Q: The target is UPF0102 protein A3850_016365 from Lewinellaceae, and a 68-residue minibinder covers a surface on it built from one long helix, the strands beside it and a few connecting loops. The sequences come first.
Target: MKDSQQTGQLGEAIAEGYLHQRGFTIVESSYRYRRAEIDLIALKDETYYFIEVKTRRGLGHGHPTVAFTDAKKKLLAKAAAHFMYTANHEGAFRFDVISIVLHPNGQYDLEHLEDAFFPGLH
Starting binder: QKKVIKFDSNDEEDQYEMGKYLANNKKKLEKILKEFAKEDPGMAEAFLKGLEELIQLMKEEEEEKKKQ

Here is the predicted structure of the unmutated complex.
Amino acid sequence: MKDSQQTGQLGEAIAEGYLHQRGFTIVESSYRYRRAEIDLIALKDETYYFIEVKTRRGLGHGHPTVAFTDAKKKLLAKAAAHFMYTANHEGAFRFDVISIVLHPNGQYDLEHLEDAFFPGLH
Amino acid sequence: QKKVIKFDSNDEEDQYEMGKYLANNKKKLEKILKEFAKEDPGMAEAFLKGLEELIQLMKEEEEEKKKQ
């Protein structure tokens, strides 16, 4: 599959609208810490959500794979911890995935996988 | 215990709130779609039509609320 940067940008914009619709406030996009990037950071009810957005173009292909390697999970957890430290946040947080399939007719399918992984900080 | 929330872009309640977001971010989205059109002009046009339709639905809903 050869999806472009523009495909990812469109999917991220759709994800932002979806999150706004559900009462989230988007706090950051493309948050970078060392070698990790968190696509979206959102806030709702004093909980921070660290969100990976996966987008592809396709007819009948289904949603992208959402699994993460242990190494990737550790990188994301470190970036999230850094963000929360600088925000003085000691409360709840969650890692989610939003998966989007773009269709040629201008429609899309979106799946929001809540609590997609626990970072395993031990 | 994973929860999967599925969202269909044809749901009218979802369309209203999406329209509010899109109206506030129209320039950003038009820029993204302009670049996307270099790859697939037909799909870009379809998404642009969808954007305009969602914004129009949001405006109509707001006019109805003012009449209450």
What does the binder meet on that surface?

A: Three regions, each with its own chemistry. The target's helix offers a greasy strip around Leu10 and Ala13, with polar and charged residues such as Gln6, Glu16 and Gln21 alongside. The strand segment from Tyr108 to His112 offers an exposed backbone, and the binder's first strand pairs with it. The stretch from Leu102 to Gln107 forms a mixed patch, met by the binder's second helix. The binder's first helix runs along the target's helix. All of this is modelled: the structures and the binding effects discussed here are computed predictions, not laboratory measurements.

Q: Take Ile5Val first. Ile5 is in the binder's first strand, where its backbone hydrogen-bonds with the target's His112 and its side chain rests against Glu114. I only have budget for mutants that improve binding. Does this one qualify?

A: It doesn't; predicted binding is flat, and the baseline stays as it is. Val5 keeps both contacts, and nearby Lys2 picks up a contact with the target's Ala116. Valine is only slightly smaller than isoleucine and just as greasy, which probably explains why so little changes.

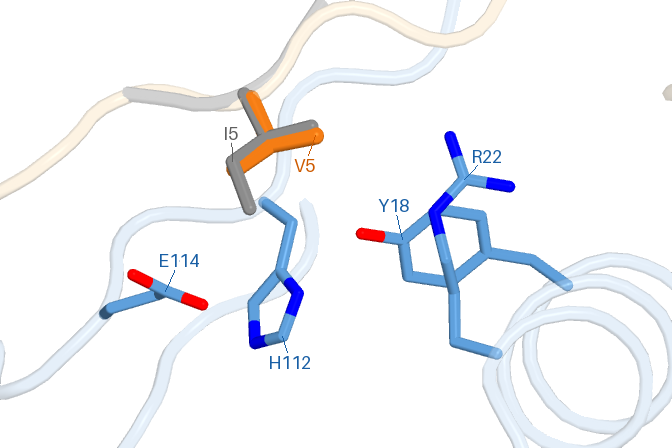
Ile5Val in close-up, with the old side chain gray, the new one orange and the target's Tyr18, Arg22, His112 and Glu114 blue. These views use one predicted model apiece and draw its polar contacts as dashes; the text counts only contacts that most of the models share.

Q: Next is Lys3Asn. Lys3 sits in the loop before that strand, and its backbone hydrogen-bonds with the backbone of the target's Glu114. Categorise it: affinity-enhancing, affinity-reducing or affinity-neutral.

A: Affinity-neutral, by prediction, so the baseline is unchanged. Asn3 keeps the backbone bond, and its side chain now also touches Glu114. The main contact here belongs to the backbone, which likely makes the side chain's identity less important.

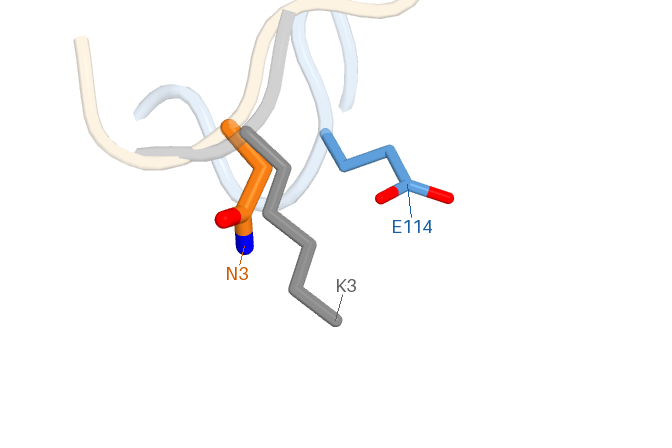
Lys3Asn in close-up, beside the target's Glu114.

Q: Leu33Lys moves to the binder's first helix, where Leu33 lies against the target's Leu10. Does it give the binder better affinity for the target than the baseline has?

A: No, much poorer affinity is predicted, and the baseline stands. The model no longer settles on a reliable arrangement, so there are no new contacts to describe. A plausible reason is that a charged lysine replaces a greasy side chain that faced another greasy side chain.

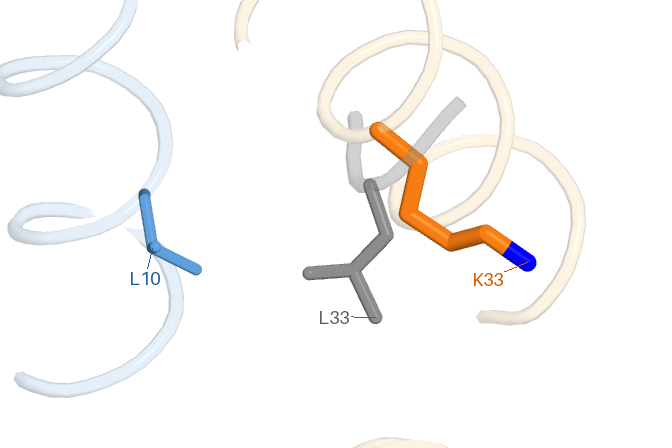
Leu33Lys in close-up, beside the target's Leu10.

Q: Now the binder's second helix. In Ala46Asp, the small Ala46, which touches the target's Asn105, becomes an aspartate. Does it qualify as an improvement worth paying for?

A: It doesn't; binding is predicted to go down, and the baseline is kept. The modelled complex becomes uncertain, so the new side chain's contacts can't be read. Aspartate is both larger than alanine and charged, and either property could be the problem.

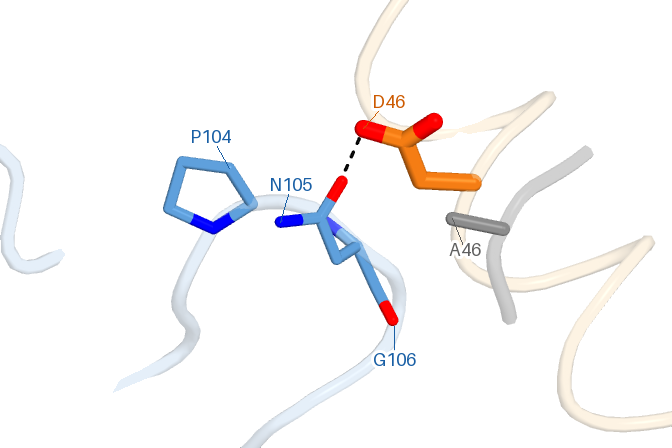
Ala46Asp in close-up, near the target's Pro104, Asn105 and Gly106.

Q: Asp14Tyr is at the start of the first helix, where Asp14 rests against the target's Gln21. How would you categorise this mutant?

A: Affinity-neutral in the predictions, with no change of baseline. Tyr14 still touches Gln21 and adds a hydrogen bond to the target's Tyr108. That extra bond brings no predicted gain, and the contacts don't show what offsets it.

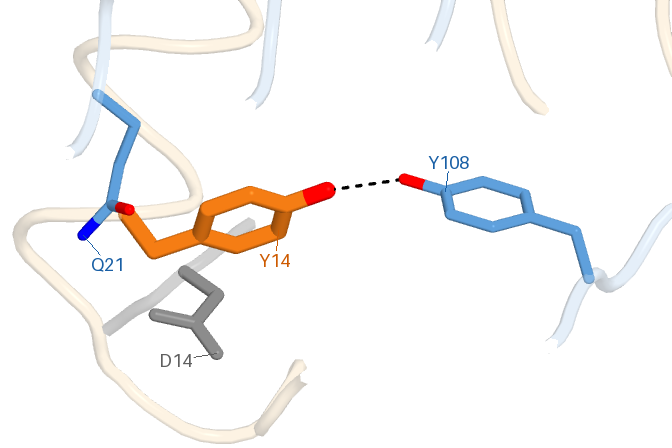
Asp14Tyr in close-up, with the target's Gln21 and Tyr108.

Q: Leu29Gln lies further along the same helix. Leu29 makes only marginal contact with the target's Ala13. Does the mutation give better affinity than the baseline?

A: No, far poorer affinity is expected, and the baseline holds. The prediction loses its confident pose, leaving no dependable contacts for Gln29. Glutamine is polar where leucine is greasy, and that probably suits the neighbourhood of Ala13 badly, even though the original contact was slight.

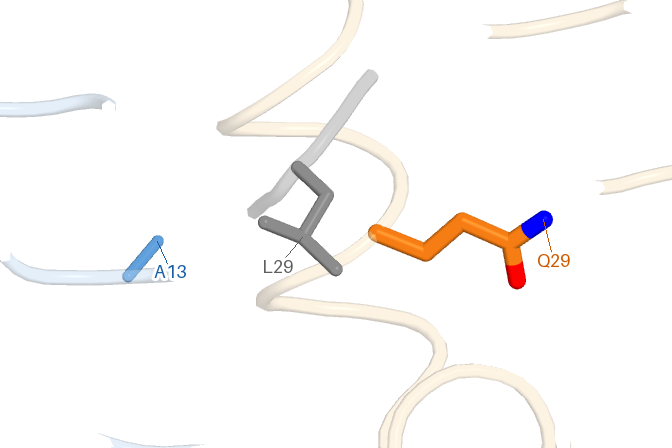
Leu29Gln in close-up, beside the target's Ala13.

Q: Back to position 14 with Asp14Gln, again starting from an aspartate that touches the target's Gln21. With money only for improvements, should I include it?

A: No, it doesn't qualify; computed binding is flat, and the baseline carries on. Gln14 keeps the contact with Gln21, while Lys6, elsewhere in the binder, gains a salt bridge with the target's Glu111. Glutamine removes the negative charge but remains polar, so the local contact is probably much the same.

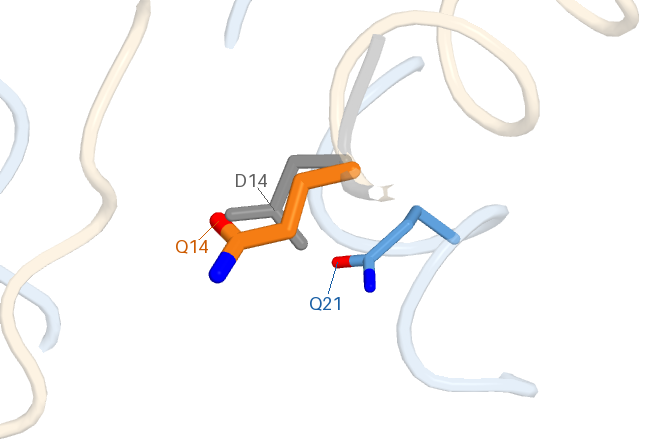
Asp14Gln in close-up, beside the target's Gln21.

Q: Phe47Leu is in the second helix. Phe47 reaches the target's Leu10, Leu102 and Gly106, bridging the target's helix and its neighbouring strands. Enhancing, reducing or neutral?

A: Affinity-reducing, as predicted, so Phe47 stays in the baseline. No trustworthy pose emerges for the mutant, and its contacts remain unknown. Leucine is greasy too, but it is smaller and lacks the aromatic ring, so it likely fills this junction less well.

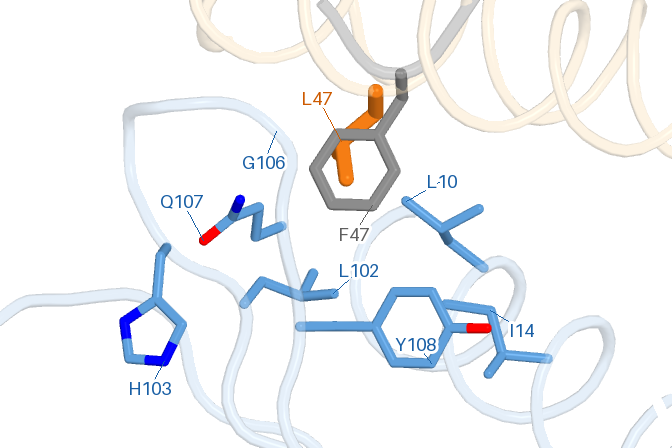
Phe47Leu in close-up, among the target's Leu10, Ile14, Leu102, His103, Gly106, Gln107 and Tyr108.

Q: Glu35Lys reverses a charge on the first helix. Glu35 lies against the target's Gln6. Does the mutant have better affinity than the baseline?

A: No, about equal affinity is predicted, and the baseline remains. Lys35 touches Gln6 just as Glu35 does. Glutamine is polar but uncharged, so it plausibly accommodates either charge without a strong preference.

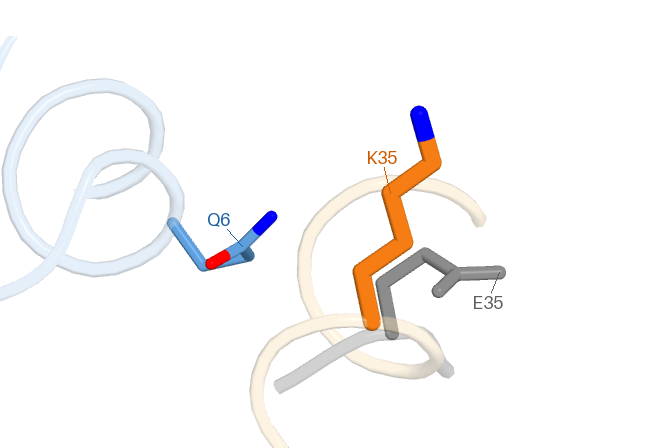
Glu35Lys in close-up, beside the target's Gln6.

Q: Gly50Thr is in the second helix, one turn on from Phe47. Gly50 has no lasting contact with the target. Does this mutant earn a place in a budget reserved for better binding?

A: It qualifies; binding is predicted to go up, and Gly50Thr becomes the new baseline. The Thr50 side chain hydrogen-bonds to the backbone of the target's Gly106, and Lys2 also gains a contact with Ala116. Glycine has no side chain to offer, so the new hydrogen bond is a likely source of the gain.

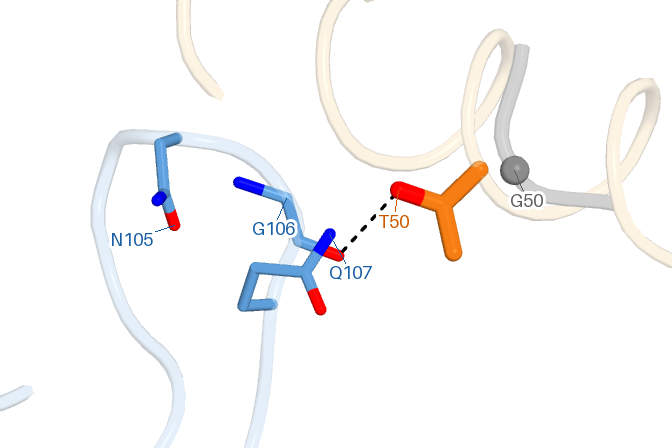
Gly50Thr in close-up, with the target's Asn105, Gly106 and Gln107.

Q: On that new baseline, Leu33Glu revisits the residue that sits against the target's Leu10. Which category does it fall into?

A: Affinity-reducing, and strongly so by prediction; the baseline keeps Leu33. Once more the model gives no clear pose to interpret. Lysine and glutamate carry opposite charges and both do badly here, so the likely trouble is placing any charge against Leu10, rather than the sign of that charge.

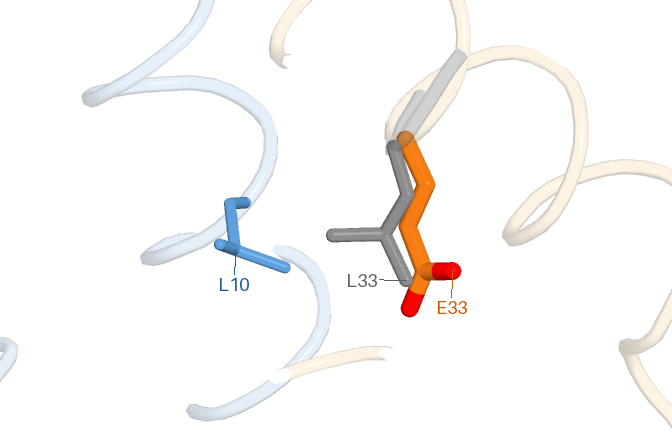
Leu33Glu in close-up, beside the target's Leu10.

Q: Leu29Phe keeps position 29 greasy but makes it larger and aromatic. The leucine has only a marginal contact with Ala13. Does the binder gain affinity over the baseline?

A: Yes, better affinity is predicted, and Leu29Phe joins Gly50Thr in the baseline. Phe29 now makes a proper contact with the target's Ala13. The larger greasy side chain probably covers this part of the helix more fully, which also fits the poor showing of polar glutamine here.

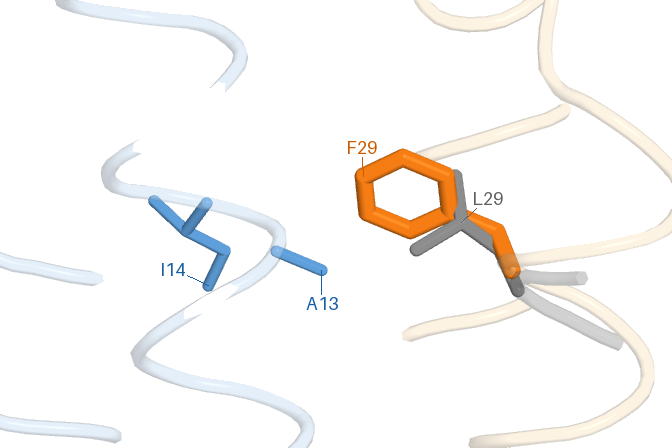
Leu29Phe in close-up, with the target's Ala13 and Ile14.

Q: Lys6Gly strips a side chain from the first strand. In the current baseline, Lys6 lies against the target's Glu111. If I pay only for gains, does it make the cut?

A: It doesn't; predicted binding is flat, and Lys6 stays. Gly6 has only a faint contact with the target's Tyr108. Lys2 also loses its touch on Ala116, and Phe47 its touch on Tyr108. Despite these losses the prediction barely moves, which suggests that the Lys6 side chain contributes little on balance.

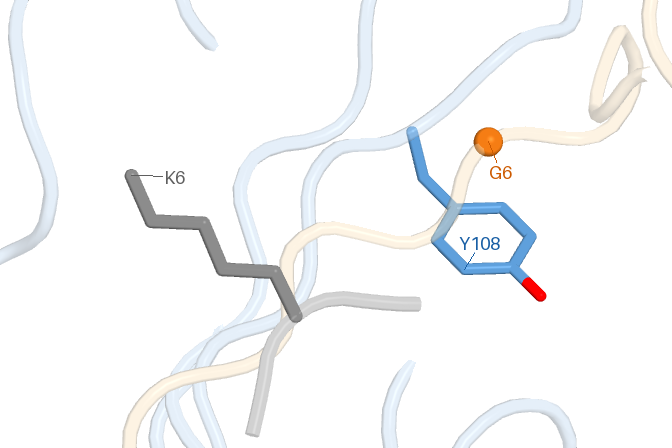
Lys6Gly in close-up near the target's Tyr108, with the old binder laid onto the new pose.

Q: Lys3Leu returns to the loop residue whose backbone bonds with Glu114, this time with a greasy replacement. How do you categorise it?

A: Affinity-neutral, by prediction, so the baseline doesn't change. Leu3 keeps the backbone hydrogen bond and adds a side-chain contact with Glu114, as asparagine does. Polar and greasy replacements score alike, consistent with the backbone doing most of the work.

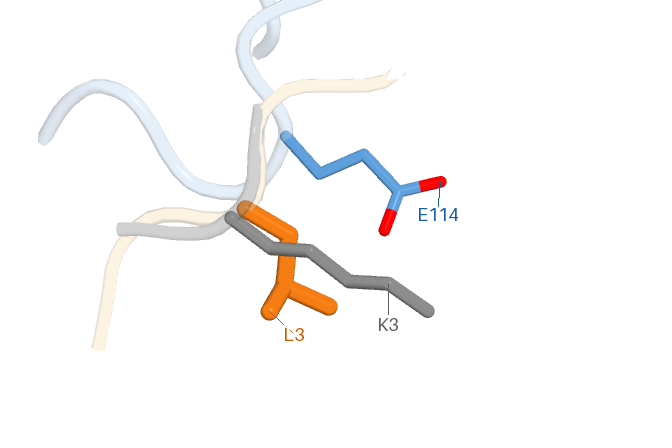
Lys3Leu in close-up, beside the target's Glu114.

Q: Ala46Tyr puts a large aromatic residue where the small alanine touches Asn105. Is its affinity better than the baseline's?

A: No, far poorer affinity is predicted, and Ala46 is retained. The model can't place the mutant with confidence. Tyrosine is uncharged, so charge can't be the whole story at this position; bulk is the likelier common problem for tyrosine and aspartate.

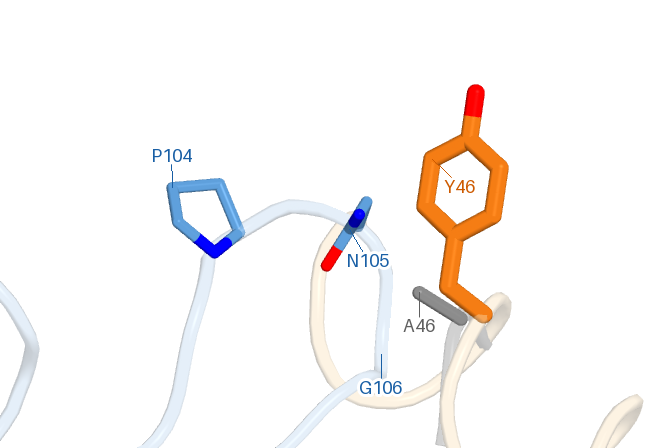
Ala46Tyr in close-up, near the target's Pro104, Asn105 and Gly106.

Q: Phe47Leu deserves a second look, because the baseline now carries Thr50 and Phe29. Here Phe47 touches Leu10, Leu102, Gly106, Gln107 and Tyr108. Does the mutant qualify this time?

A: It doesn't; binding is again predicted to go down, and the baseline keeps its phenylalanine. This time the pose is readable: Leu47 holds on to Gly106 alone. The binder's Met43 gains contacts with the target's Arg57 and Leu102, while Asp40 loses one with Arg57. Leucine's smaller size probably accounts for its shorter reach.

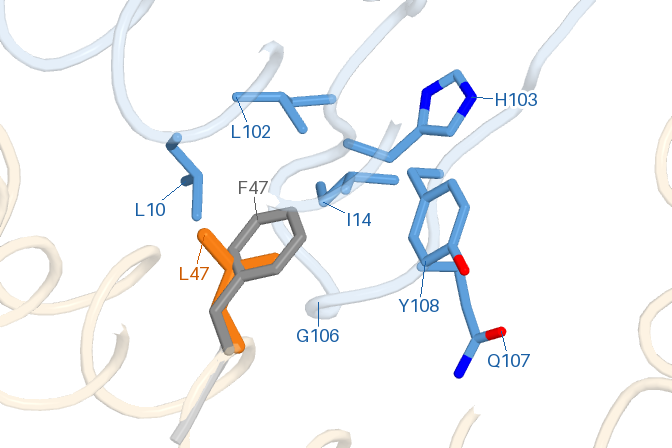
Phe47Leu on the newer baseline in close-up, among the target's Leu10, Ile14, Leu102, His103, Gly106, Gln107 and Tyr108.

Q: Met43Lys sits one turn before Phe47 in the second helix. Met43 lies against the target's His103 and Pro104. What is the category?

A: Affinity-reducing, with a large predicted drop, so Met43 stays in the baseline. No dependable pose is available for Lys43. Methionine is flexible and greasy, whereas lysine brings a positive charge that probably fits poorly beside Pro104.

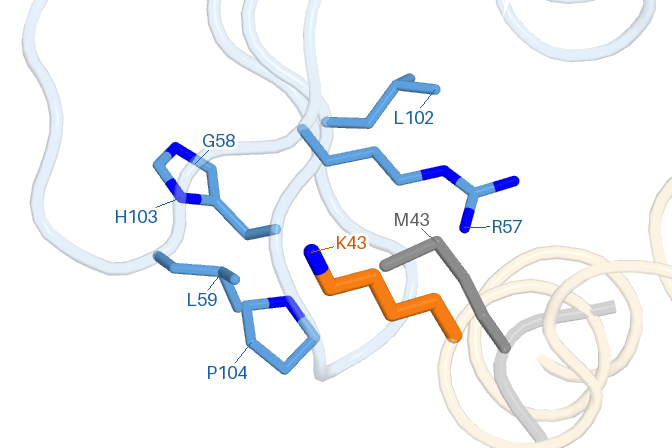
Met43Lys in close-up, near the target's Arg57, Gly58, Leu59, Leu102, His103 and Pro104.

Q: Asp14Asn is another change at the start of the first helix. In the current baseline, Asp14 forms a salt bridge with the target's Arg22. Does swapping the acid for its neutral counterpart improve affinity over the baseline?

A: Yes, much better affinity is predicted, and Asp14Asn enters the baseline. The contacts don't readily explain it. The salt bridge goes, and Asn14 only grazes Gln21. Elsewhere, Ser9 gains a hydrogen bond to the backbone of Tyr108 and a contact with that residue, but Lys2, Asp40 and Met43 each lose one. Loss of the negative charge isn't a sufficient explanation either, since glutamine and tyrosine also remove it and came out flat, though on the earlier baseline.

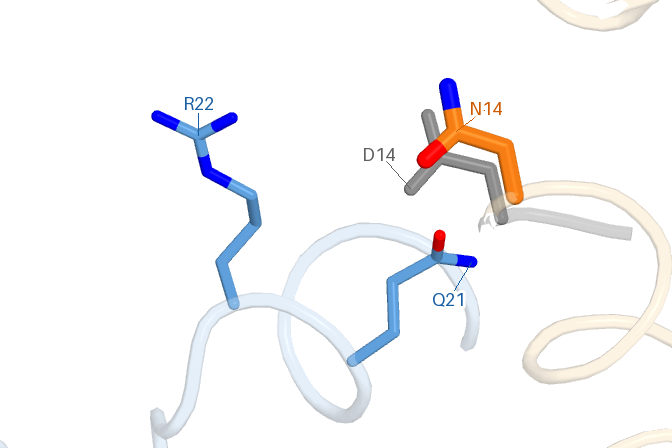
Asp14Asn in close-up, with the target's Gln21 and Arg22.

Q: Which design stands as the overall best, and how does it compare with the start?

A: It is the start plus Asp14Asn/Leu29Phe/Gly50Thr, with far better predicted binding than the original.
Final binder: QKKVIKFDSNDEENQYEMGKYLANNKKKFEKILKEFAKEDPGMAEAFLKTLEELIQLMKEEEEEKKKQ
The modelled interface is confident. The first strand still pairs with the target's strand, Phe29 covers Ala13, and Thr50 holds the backbone of Gly106. Whether the design binds in reality is unknown.

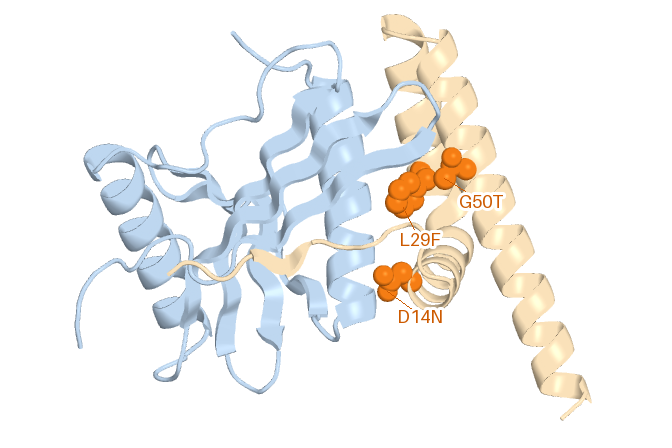
The whole final complex, with the target pale blue, the binder pale orange and the side chains that differ from the start shown as orange spheres.

Q: What does this target want from a binder, then?

A: The predictions favor greasy side chains along the target's helix. Position 33, against Leu10, needs to stay greasy: both charges tried there are strongly disfavored. Position 29, near Ala13, favors phenylalanine over leucine, and glutamine does badly.

On the second helix, the predictions favor a large aromatic residue at position 47, where phenylalanine beats leucine on two baselines. They favor methionine over lysine at 43, and a small residue at 46, where aspartate and tyrosine both hurt. At position 50, a threonine that can hydrogen-bond to the backbone of Gly106 is preferred to glycine.

The first strand and the loop before it seem to rely largely on backbone pairing. Side chains at 3, 5 and 6 tolerate the changes tried, so they offer freedom more than gain. Position 35, beside Gln6, accepts either charge.

Position 14 calls for caution. Asparagine is strongly favored on the later baseline, but tyrosine and glutamine were compared only on the starting one, so the background may matter as much as the residue. The broader lesson is to keep charge and polarity away from the greasy strip, keep bulk away from Asn105, and not to assume that an added hydrogen bond, or a lost salt bridge, settles the outcome.